The target was a thioredoxin domain-containing protein from a bony vertebrate, and the binder was a 123-residue nanobody.

Target sequence: MVGVKVIGNDSEFQPELTSAGSRLAVVKFTMAGCRPCVRISPAFNMLSNKYPHVVFLEVDVHVCQATAAANNISATPTFLFFRNKVRIDQYQGADASGLEEKIKQHFKKNYYCFHCLTLILLTKLT

Starting nanobody: QVQLVESGGGLVQAGGSLRLSCAASESLSEDSAMGWFRQAPGPEREFVATIYLFNDVTYYRNSVKGRFTISRDNAKNTVYLQMNNMKPEDTAVYYCAAERDGTGYKAENFDYWGQGTQVTVSS

This is the structural model for those sequences.
């Protein structure tokens, strides 16, 4: 199972954010020469399996230079958090527990929103 | 404190070759990166090439890819920039730079800088 989607060029980034919609999207900006990026990669992959309702994207800053520039990325790894194509948070660093704390924070918000919509729909049907 | 000393700059004809050297005053950790930036009149200092000491991964500015090669000699704490098929737009002051953490790729991320060496490509 592949939980992390690798963005192959600059034209692929915005469509993937659109596809994520109201789901949390976690975008790892990375490069192959970056030792912390290599070190956190297994944890990022494991998180993608742990949170199957969260969209996990990977962007190489040298492959997707316009995307990195548009998002003001200057160092790697940098994790950006999106919802509804809007950047809602960032995490700069290679600590897996810190990254997961950010995911939990925003995943819980998504859960609450989903619960509210479900409850609203149920009350309208009944 | 790490000092970087460039050498090998000068005048070269269009289509010619030039090799820059950058000697570091002491060993850099394997977490570090070394690279070359350049500045022509007007625009800011632009990225040319970087080598990451962790795994010898290299990156190049698109306009120099296939013409320029960055390499290093660990025993001498030295990086090189081999510049082939040079063009007038390559004319600039070339700076050697080093980054302790090897996590950035923009000039603002680099901690140590050389004094620069002039490279001029005549038509």
């Amino acid at each position: 199972m592949v939980g992390v989607k690798v963005i192959g060029n600059d034209s692929e980034f915005q469509p993937e954010l659109t596809s994520a919609g109201s789901r949390l999207a976690v975008v790892k900006f990375t490069m192959a020469g970056c030792r912390p990026c290599v070190r956190i990669s297994p944890a990022f992959n494991m998180l993608s399996n742990k949170y199957p309702h969260v969209v996990f994207l990977e962007v190489d800053v040298h492959v997707c230079q316009a995307t990195a520039a548009a998002n003001n990325i200057s160092a790697t790894p940098t994790f950006l958090f999106f919802r509804n194509k809007v950047r809602i948070d960032q995490y700069q660093g290679a600590d897996a527990s810190g990254l997961e704390e950010k995911i939990k924070q925003h995943f819980k918000k998504n859960y609450y929103c989903f619960h509210c919509l479900t409850l609203i729909l149920l009350t309208k049907l009944t | 404190q790490v000092q970087l000393v460039e050498s090998g700059g000068g005048l070269v004809q269009a289509g010619g070759s030039l090799r820059l050297s950058c000697a570091a005053s002491e060993s850099l950790s394997e977490d570090s990166a070394m690279g070359w930036f350049r500045q022509a009149p007007g625009p800011e200092r632009e990225f040319v090439a970087t080598i990451y000491l962790f795994n010898d991964v290299t990156y190049y500015r698109n306009s120099v890819k296939g013409r320029f090669t960055i390499s290093r000699d660990n025993a001498k704490n030295t990086v090189y920039l081999q510049m082939n098929n040079m063009k007038p737009e390559d004319t600039a002051v070339y700076y050697c730079a080093a980054e302790r953490d090897g996590t950035g790729y923009k000039a603002e991320n680099f901690d140590y800088w050389g004094q620069g060496t002039q490279v001029t490509v005549s038509s």

The site lay mostly on loops of the target. One stretch ran from M31 through A32, G33 and C34 into a helix bearing R35, P36 and V38. Alongside it were D60, V61 and H62, the helical A68 and A69, and a loop from I73 to T76. Residues are numbered sequentially along each chain, not by an antibody scheme.

Every structure and binding outcome described here came from computational prediction, and none was measured. Each trial made one edit to the parent, meaning the best design up to that point.

## Trial 1: V57T

V57T, in CDR2, yielded a binder predicted to grip the target about as firmly as the parent did. Valine and threonine both rested against target A32 and G33. Their similar size and branched shape probably made them interchangeable here, with the added hydroxyl bringing no evident benefit. The parent kept its valine.

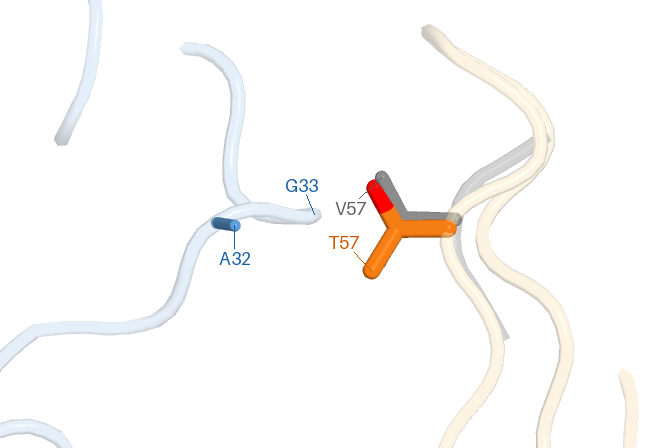
V57T beside target A32 and G33, with the old side chain in gray, the new one in orange and target residues in blue. Each close-up shows one of several predicted models, with close polar atoms joined by dashes; the discussion ignores those that don't recur across predictions.

## Trial 2: Y52F

Relative to the parent, Y52F in CDR2 strengthened the predicted association with the target. The ring lay against target M31 and G33 with or without its hydroxyl. Elsewhere, binder Y59 gained a contact with target D60, and binder Y105 one with target M31. Removing a polar group from beside this largely nonpolar patch may have let the neighboring rings settle closer. Y52F was carried forward.

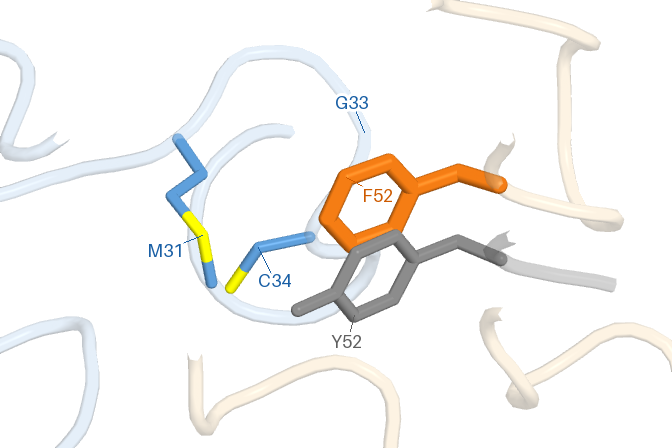
Y52F with target M31, G33 and C34.

## Trial 3: Y105V

Y105V, in CDR3, was predicted to impair binding severely. The tyrosine had touched target M31, V61, H62, I73 and S74 and hydrogen-bonded to the I73 backbone. Valine met V61, S74 and A75 instead and made a main-chain hydrogen bond with the S74 backbone, while binder Y59 lost touch with target M31. The new contacts apparently could not replace the reach of the ring and its hydroxyl, and the edit was dropped.

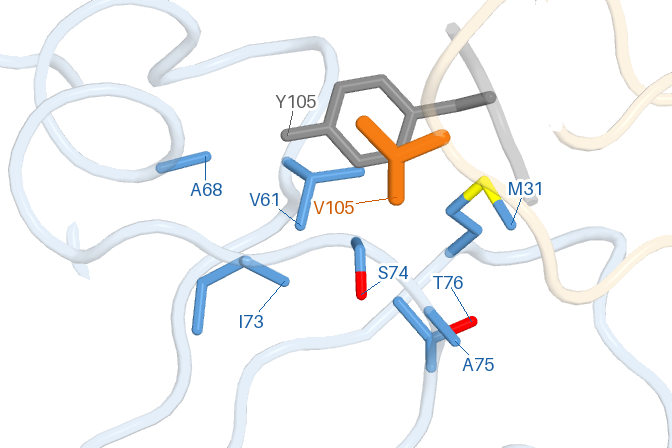
Y105V among target M31, V61, I73, S74 and A75.

## Trial 4: D31W

Incorporating D31W in CDR1 sharply reduced the expected affinity. The aspartate had formed a salt bridge with target R35, whereas the tryptophan variant could not be placed reliably on the target. Losing the charge pair was a plausible cause, although the added bulk could also have mattered. The binder kept D31.

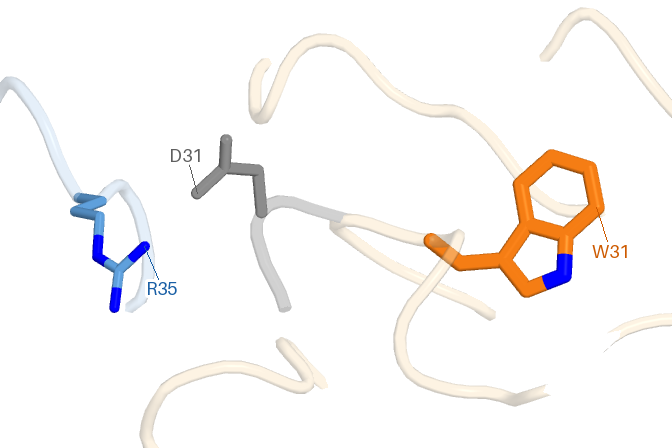
D31W near target R35, with the variant laid onto the earlier design's pose.

## Trial 5: Y105R

Modelled binding after Y105R was far worse than that of the parent. No dependable binding geometry emerged, so the arginine's contacts were unknown. Arginine is long and can donate hydrogen bonds, but its flexible, charged side chain was probably a poor substitute for an aromatic ring among target M31, V61, H62 and I73. Tyrosine stayed.

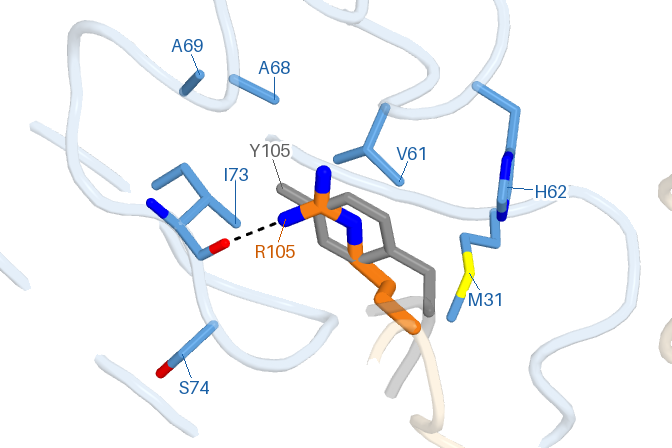
Y105R with target M31, V61, H62, I73 and their neighbors.

## Trial 6: V57L

V57L yielded a binder computed to hold the target much less firmly than the parent, and it was discarded. Valine had fitted against target A32 and G33, but with leucine the placement of the binder was uncertain. Alanine and glycine leave the target's backbone close to the surface, so there may have been room for valine or threonine but not for a longer side chain.

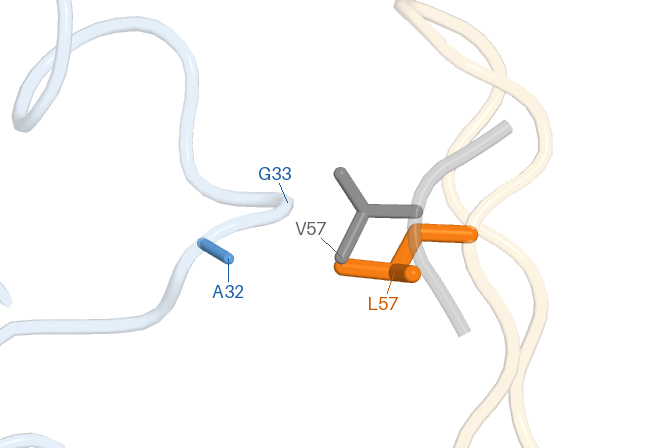
V57L next to target A32 and G33.

## Trial 7: Y59P

Compared with the parent, Y59P in CDR2 greatly weakened the modelled association. The tyrosine had lain across target M31, D60 and H62, with hydrogen bonds to D60 and the A32 backbone. Proline retained only the H62 contact. Those losses offered a ready explanation, and proline, which has no backbone NH, may also have disturbed the binder's local structure. The edit was not kept.

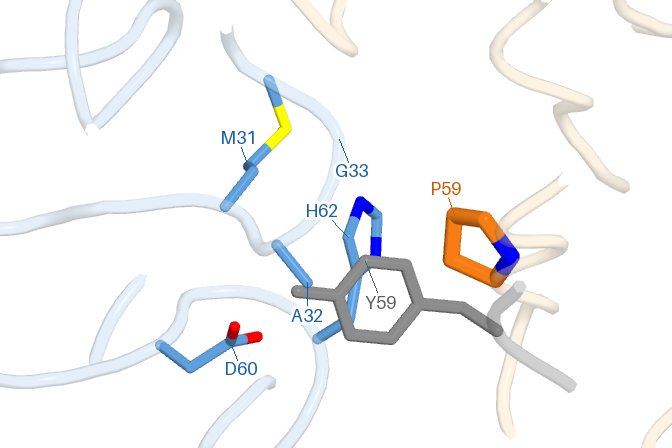
Y59P with target M31, A32, G33, D60 and H62.

## Trial 8: N55D

N55D, also in CDR2, was expected to impair binding badly. The asparagine had hydrogen-bonded to the backbone of target A32, and the variant had no trustworthy docked structure. Aspartate is nearly the same shape, but it is charged and lacks the amide NH2. If asparagine was donating to a backbone carbonyl, the edit would have left two acceptors facing each other. N55 remained.

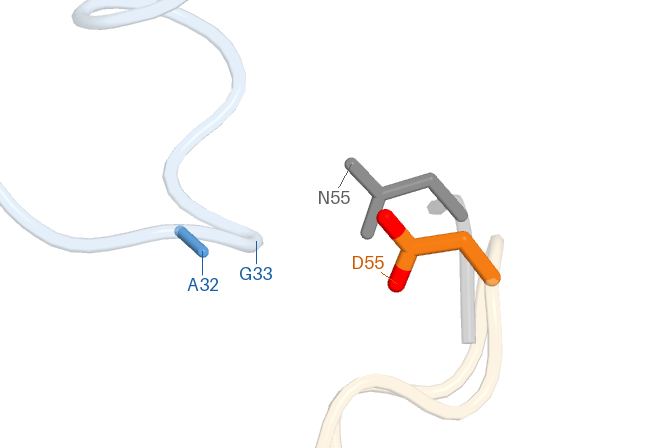
N55D beside target A32 and G33.

## Trial 9: Y105L

Introducing Y105L lowered the predicted affinity by a large margin. The tyrosine had linked target M31, V61 and H62 with the I73 loop, while the leucine variant found no convincing position on the target. Hydrophobicity alone seemed insufficient, since leucine offers neither a flat ring nor a hydroxyl for the I73 backbone. The parent was unchanged.

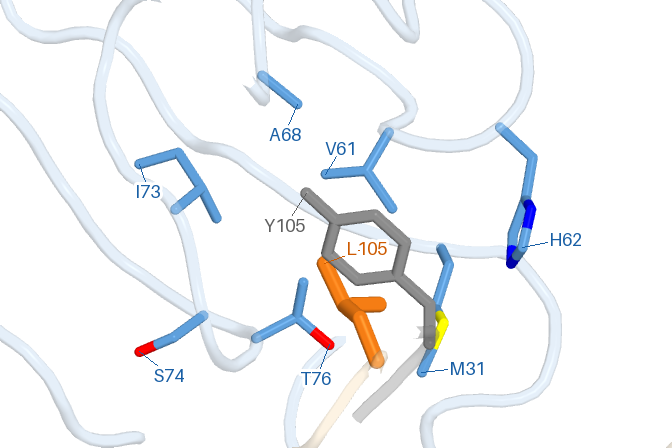
Y105L among target M31, V61, H62, I73 and S74.

## Trial 10: F54I

Computed binding after F54I, in CDR2, fell far below that of the parent. Phenylalanine had leaned on R35 and V38 in the target helix, whereas isoleucine only grazed G33 and R35. An aromatic ring can lie along an arginine side chain and still reach a nearby valine, which the shorter, branched isoleucine probably could not do. F54 was retained.

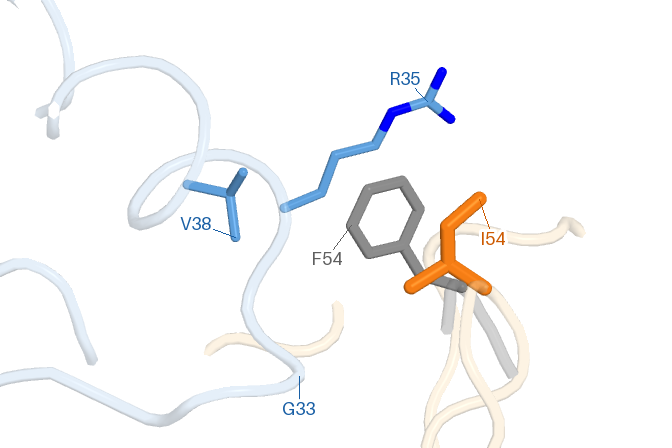
F54I with target G33, R35 and V38.

## Trial 11: E99D

E99D, in CDR3, gave a binder predicted to grip the target more firmly than the parent. Neither residue made a lasting contact with the target, so the contacts did not explain the gain. Shortening the side chain by one methylene while keeping its charge might have affected the shape of the loop. E99D joined Y52F in the parent.

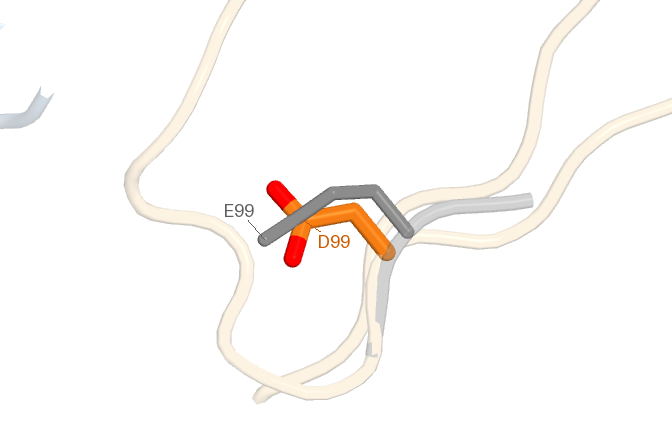
E99D, with no target residue close enough to be drawn.

## Trial 12: Y59I

Relative to the new parent, Y59I weakened the predicted association considerably. Isoleucine still touched target M31 and H62, but it gave up all contact with D60 and the hydrogen bond to the A32 backbone. Binder F54 also left target V38, and binder N55 lost its bond to A32. Binder K106 and N109 gained contacts with target S74, apparently too little to offset the loosening of CDR2. The edit was rejected.

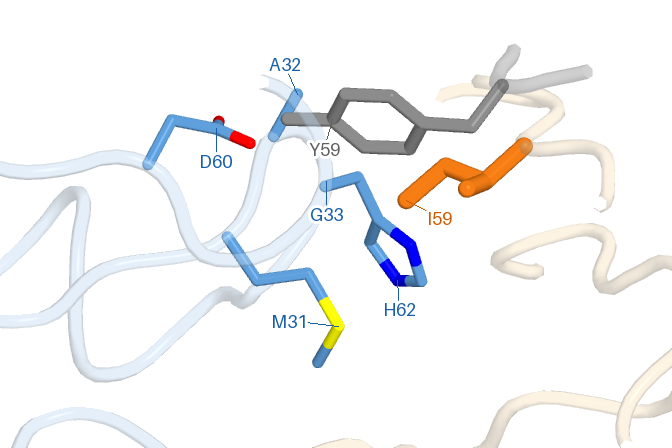
Y59I near target M31, A32, G33, D60 and H62.

## Trial 13: G102L

G102L, in CDR3, probably did great harm to binding, according to the prediction. The glycine had just brushed target M31 and C34, and the leucine variant could not be positioned with confidence. There may have been no space for a large side chain, or the loop may have needed backbone angles that favor glycine. G102 stayed.

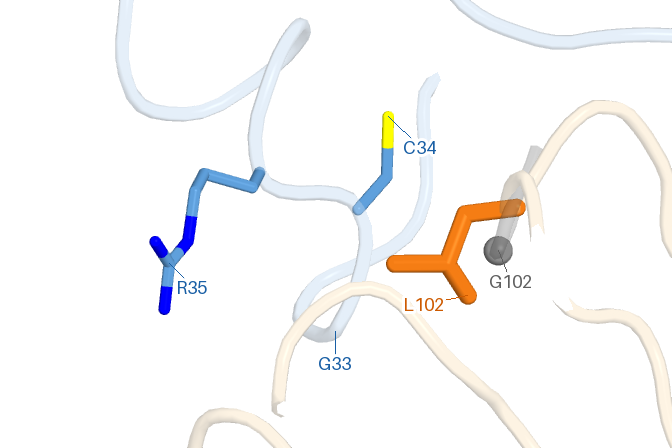
G102L with target G33, C34 and R35.

## Trial 14: G104K

Incorporating G104K in CDR3 boosted the computed affinity. Glycine had made only glancing contact with target M31, S74 and A75. Lysine settled against A75, and binder T103 gained packing against target T76. No salt bridge appeared, so the benefit plausibly came from the hydrocarbon part of lysine and a closer fit along this target loop. G104K was carried forward with Y52F and E99D.

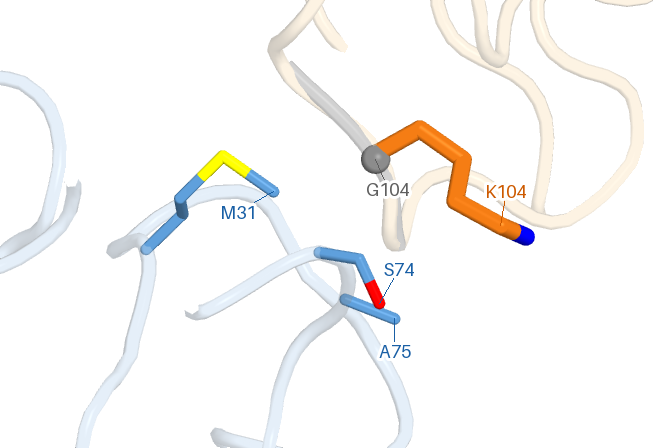
G104K beside target M31, S74 and A75.

## Trial 15: F52L

Predicted binding after F52L was much poorer than the parent's. In this parent the phenylalanine covered target M31, G33 and C34, of which leucine reached only C34. Binder N55 shifted its hydrogen bond from the backbone of target A32 to that of G33. Binder F54 and V57 lost target V38 and A32 respectively, although binder Y105 picked up target A68. An aromatic ring at position 52 therefore seemed to help seat the rest of CDR2, and F52 was kept.

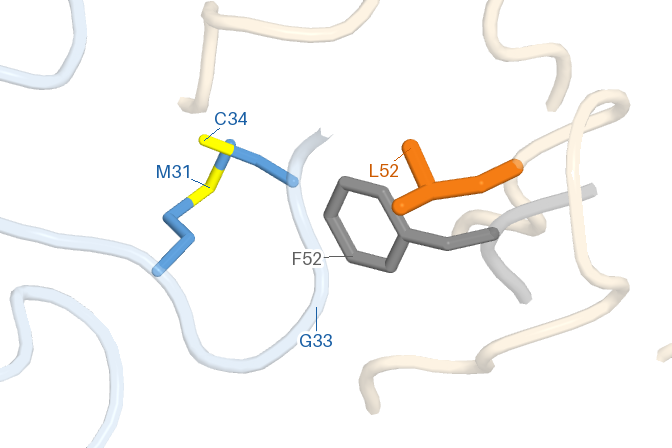
F52L with target M31, G33 and C34.

## Trial 16: V57L

V57L, now made on the parent with three edits, again yielded a binder expected to grip far less firmly. This time the leucine could be placed, and it touched target A32 but lacked valine's contact with G33. The larger side chain thus reached fewer target residues, consistent with a mismatch in shape. Valine remained.

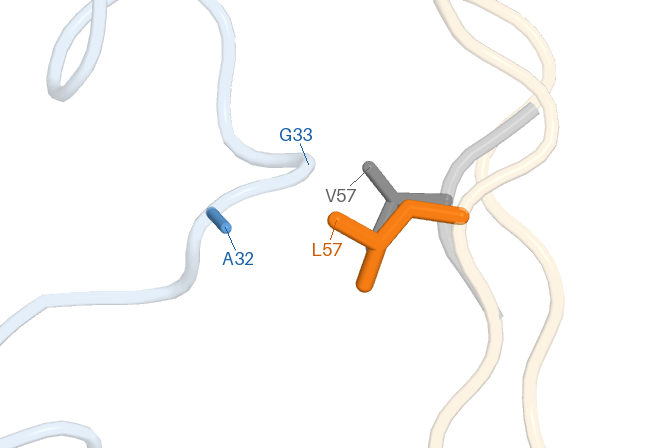
V57L alongside target A32 and G33.

## Trial 17: D31W

Against the current parent, D31W greatly weakened the computed association. The salt bridge to target R35 disappeared, and tryptophan formed no persistent contact in its place. Binder F54 also lost target V38, and binder K104 lost target A75, suggesting that the charge pair had helped to orient the whole nanobody. The edit was discarded.

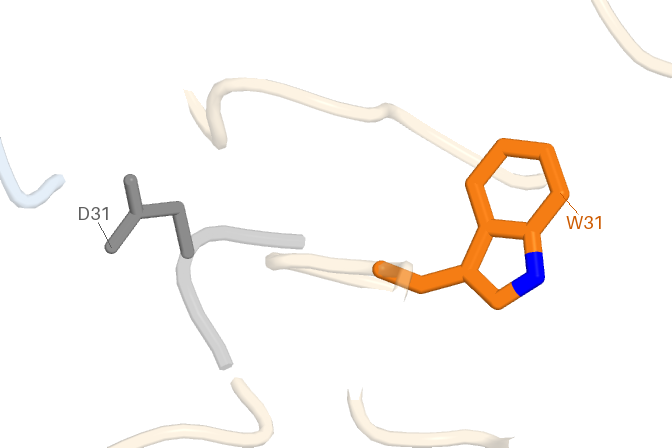
D31W with the old binder laid onto the new pose and no target residue near enough to be drawn.

## Trial 18: G102F

G102F was predicted to impair binding heavily and was not adopted. Where glycine had lightly touched target M31 and C34, phenylalanine left the arrangement of the complex unresolved. An aromatic side chain thus fared much as leucine had, which again suggested tight space or a need for glycine's backbone freedom.

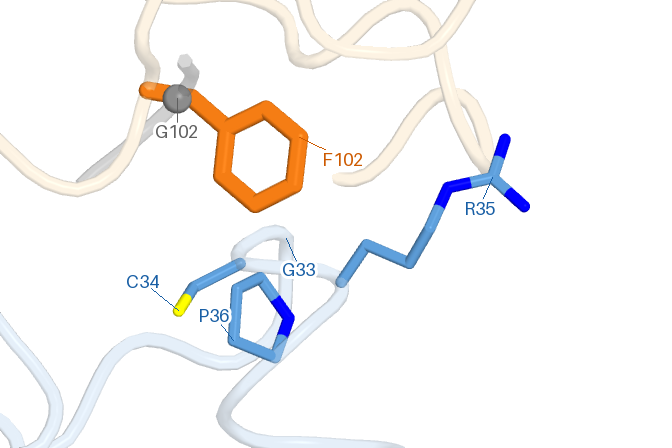
G102F with target G33, C34, R35 and P36.

## The final design

The best design carried Y52F+E99D+G104K. Its predicted binding was far better than that of the starting nanobody, and its interface was modelled with confidence.

Final sequence: QVQLVESGGGLVQAGGSLRLSCAASESLSEDSAMGWFRQAPGPEREFVATIFLFNDVTYYRNSVKGRFTISRDNAKNTVYLQMNNMKPEDTAVYYCAADRDGTKYKAENFDYWGQGTQVTVSS

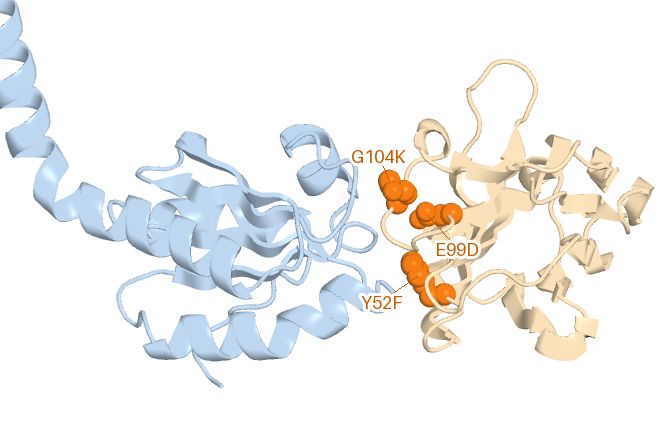
The whole final complex, with the target in pale blue, the binder in pale orange and the side chains of Y52F+E99D+G104K as orange spheres.

## What this target wanted from a binder

The predictions favored aromatic side chains at four binder positions. Phenylalanine at 52 covered target M31, G33 and C34 and did better than tyrosine, while phenylalanine at 54 met target R35 and V38. Tyrosines at 59 and 105 combined broad packing with hydrogen bonds, the first to target A32 and D60 and the second to target I73. Every nonaromatic replacement tried at these positions fared far worse.

Around these rings, the favored binder had an aspartate at 31 to pair with target R35, an asparagine at 55 for the A32 backbone, and a short, branched valine or threonine at 57. In CDR3 it had glycine at 102, lysine at 104 against target A75, and aspartate at 99, whose benefit remained unexplained. Binder T103 paired its backbone with that of target T76, and framework F47 touched target H62, though neither position was varied.

The changes to avoid, by these predictions, were removing any of the four rings, putting aspartate at 55, trading the salt bridge at 31 for tryptophan, and adding bulk at 57 or 102.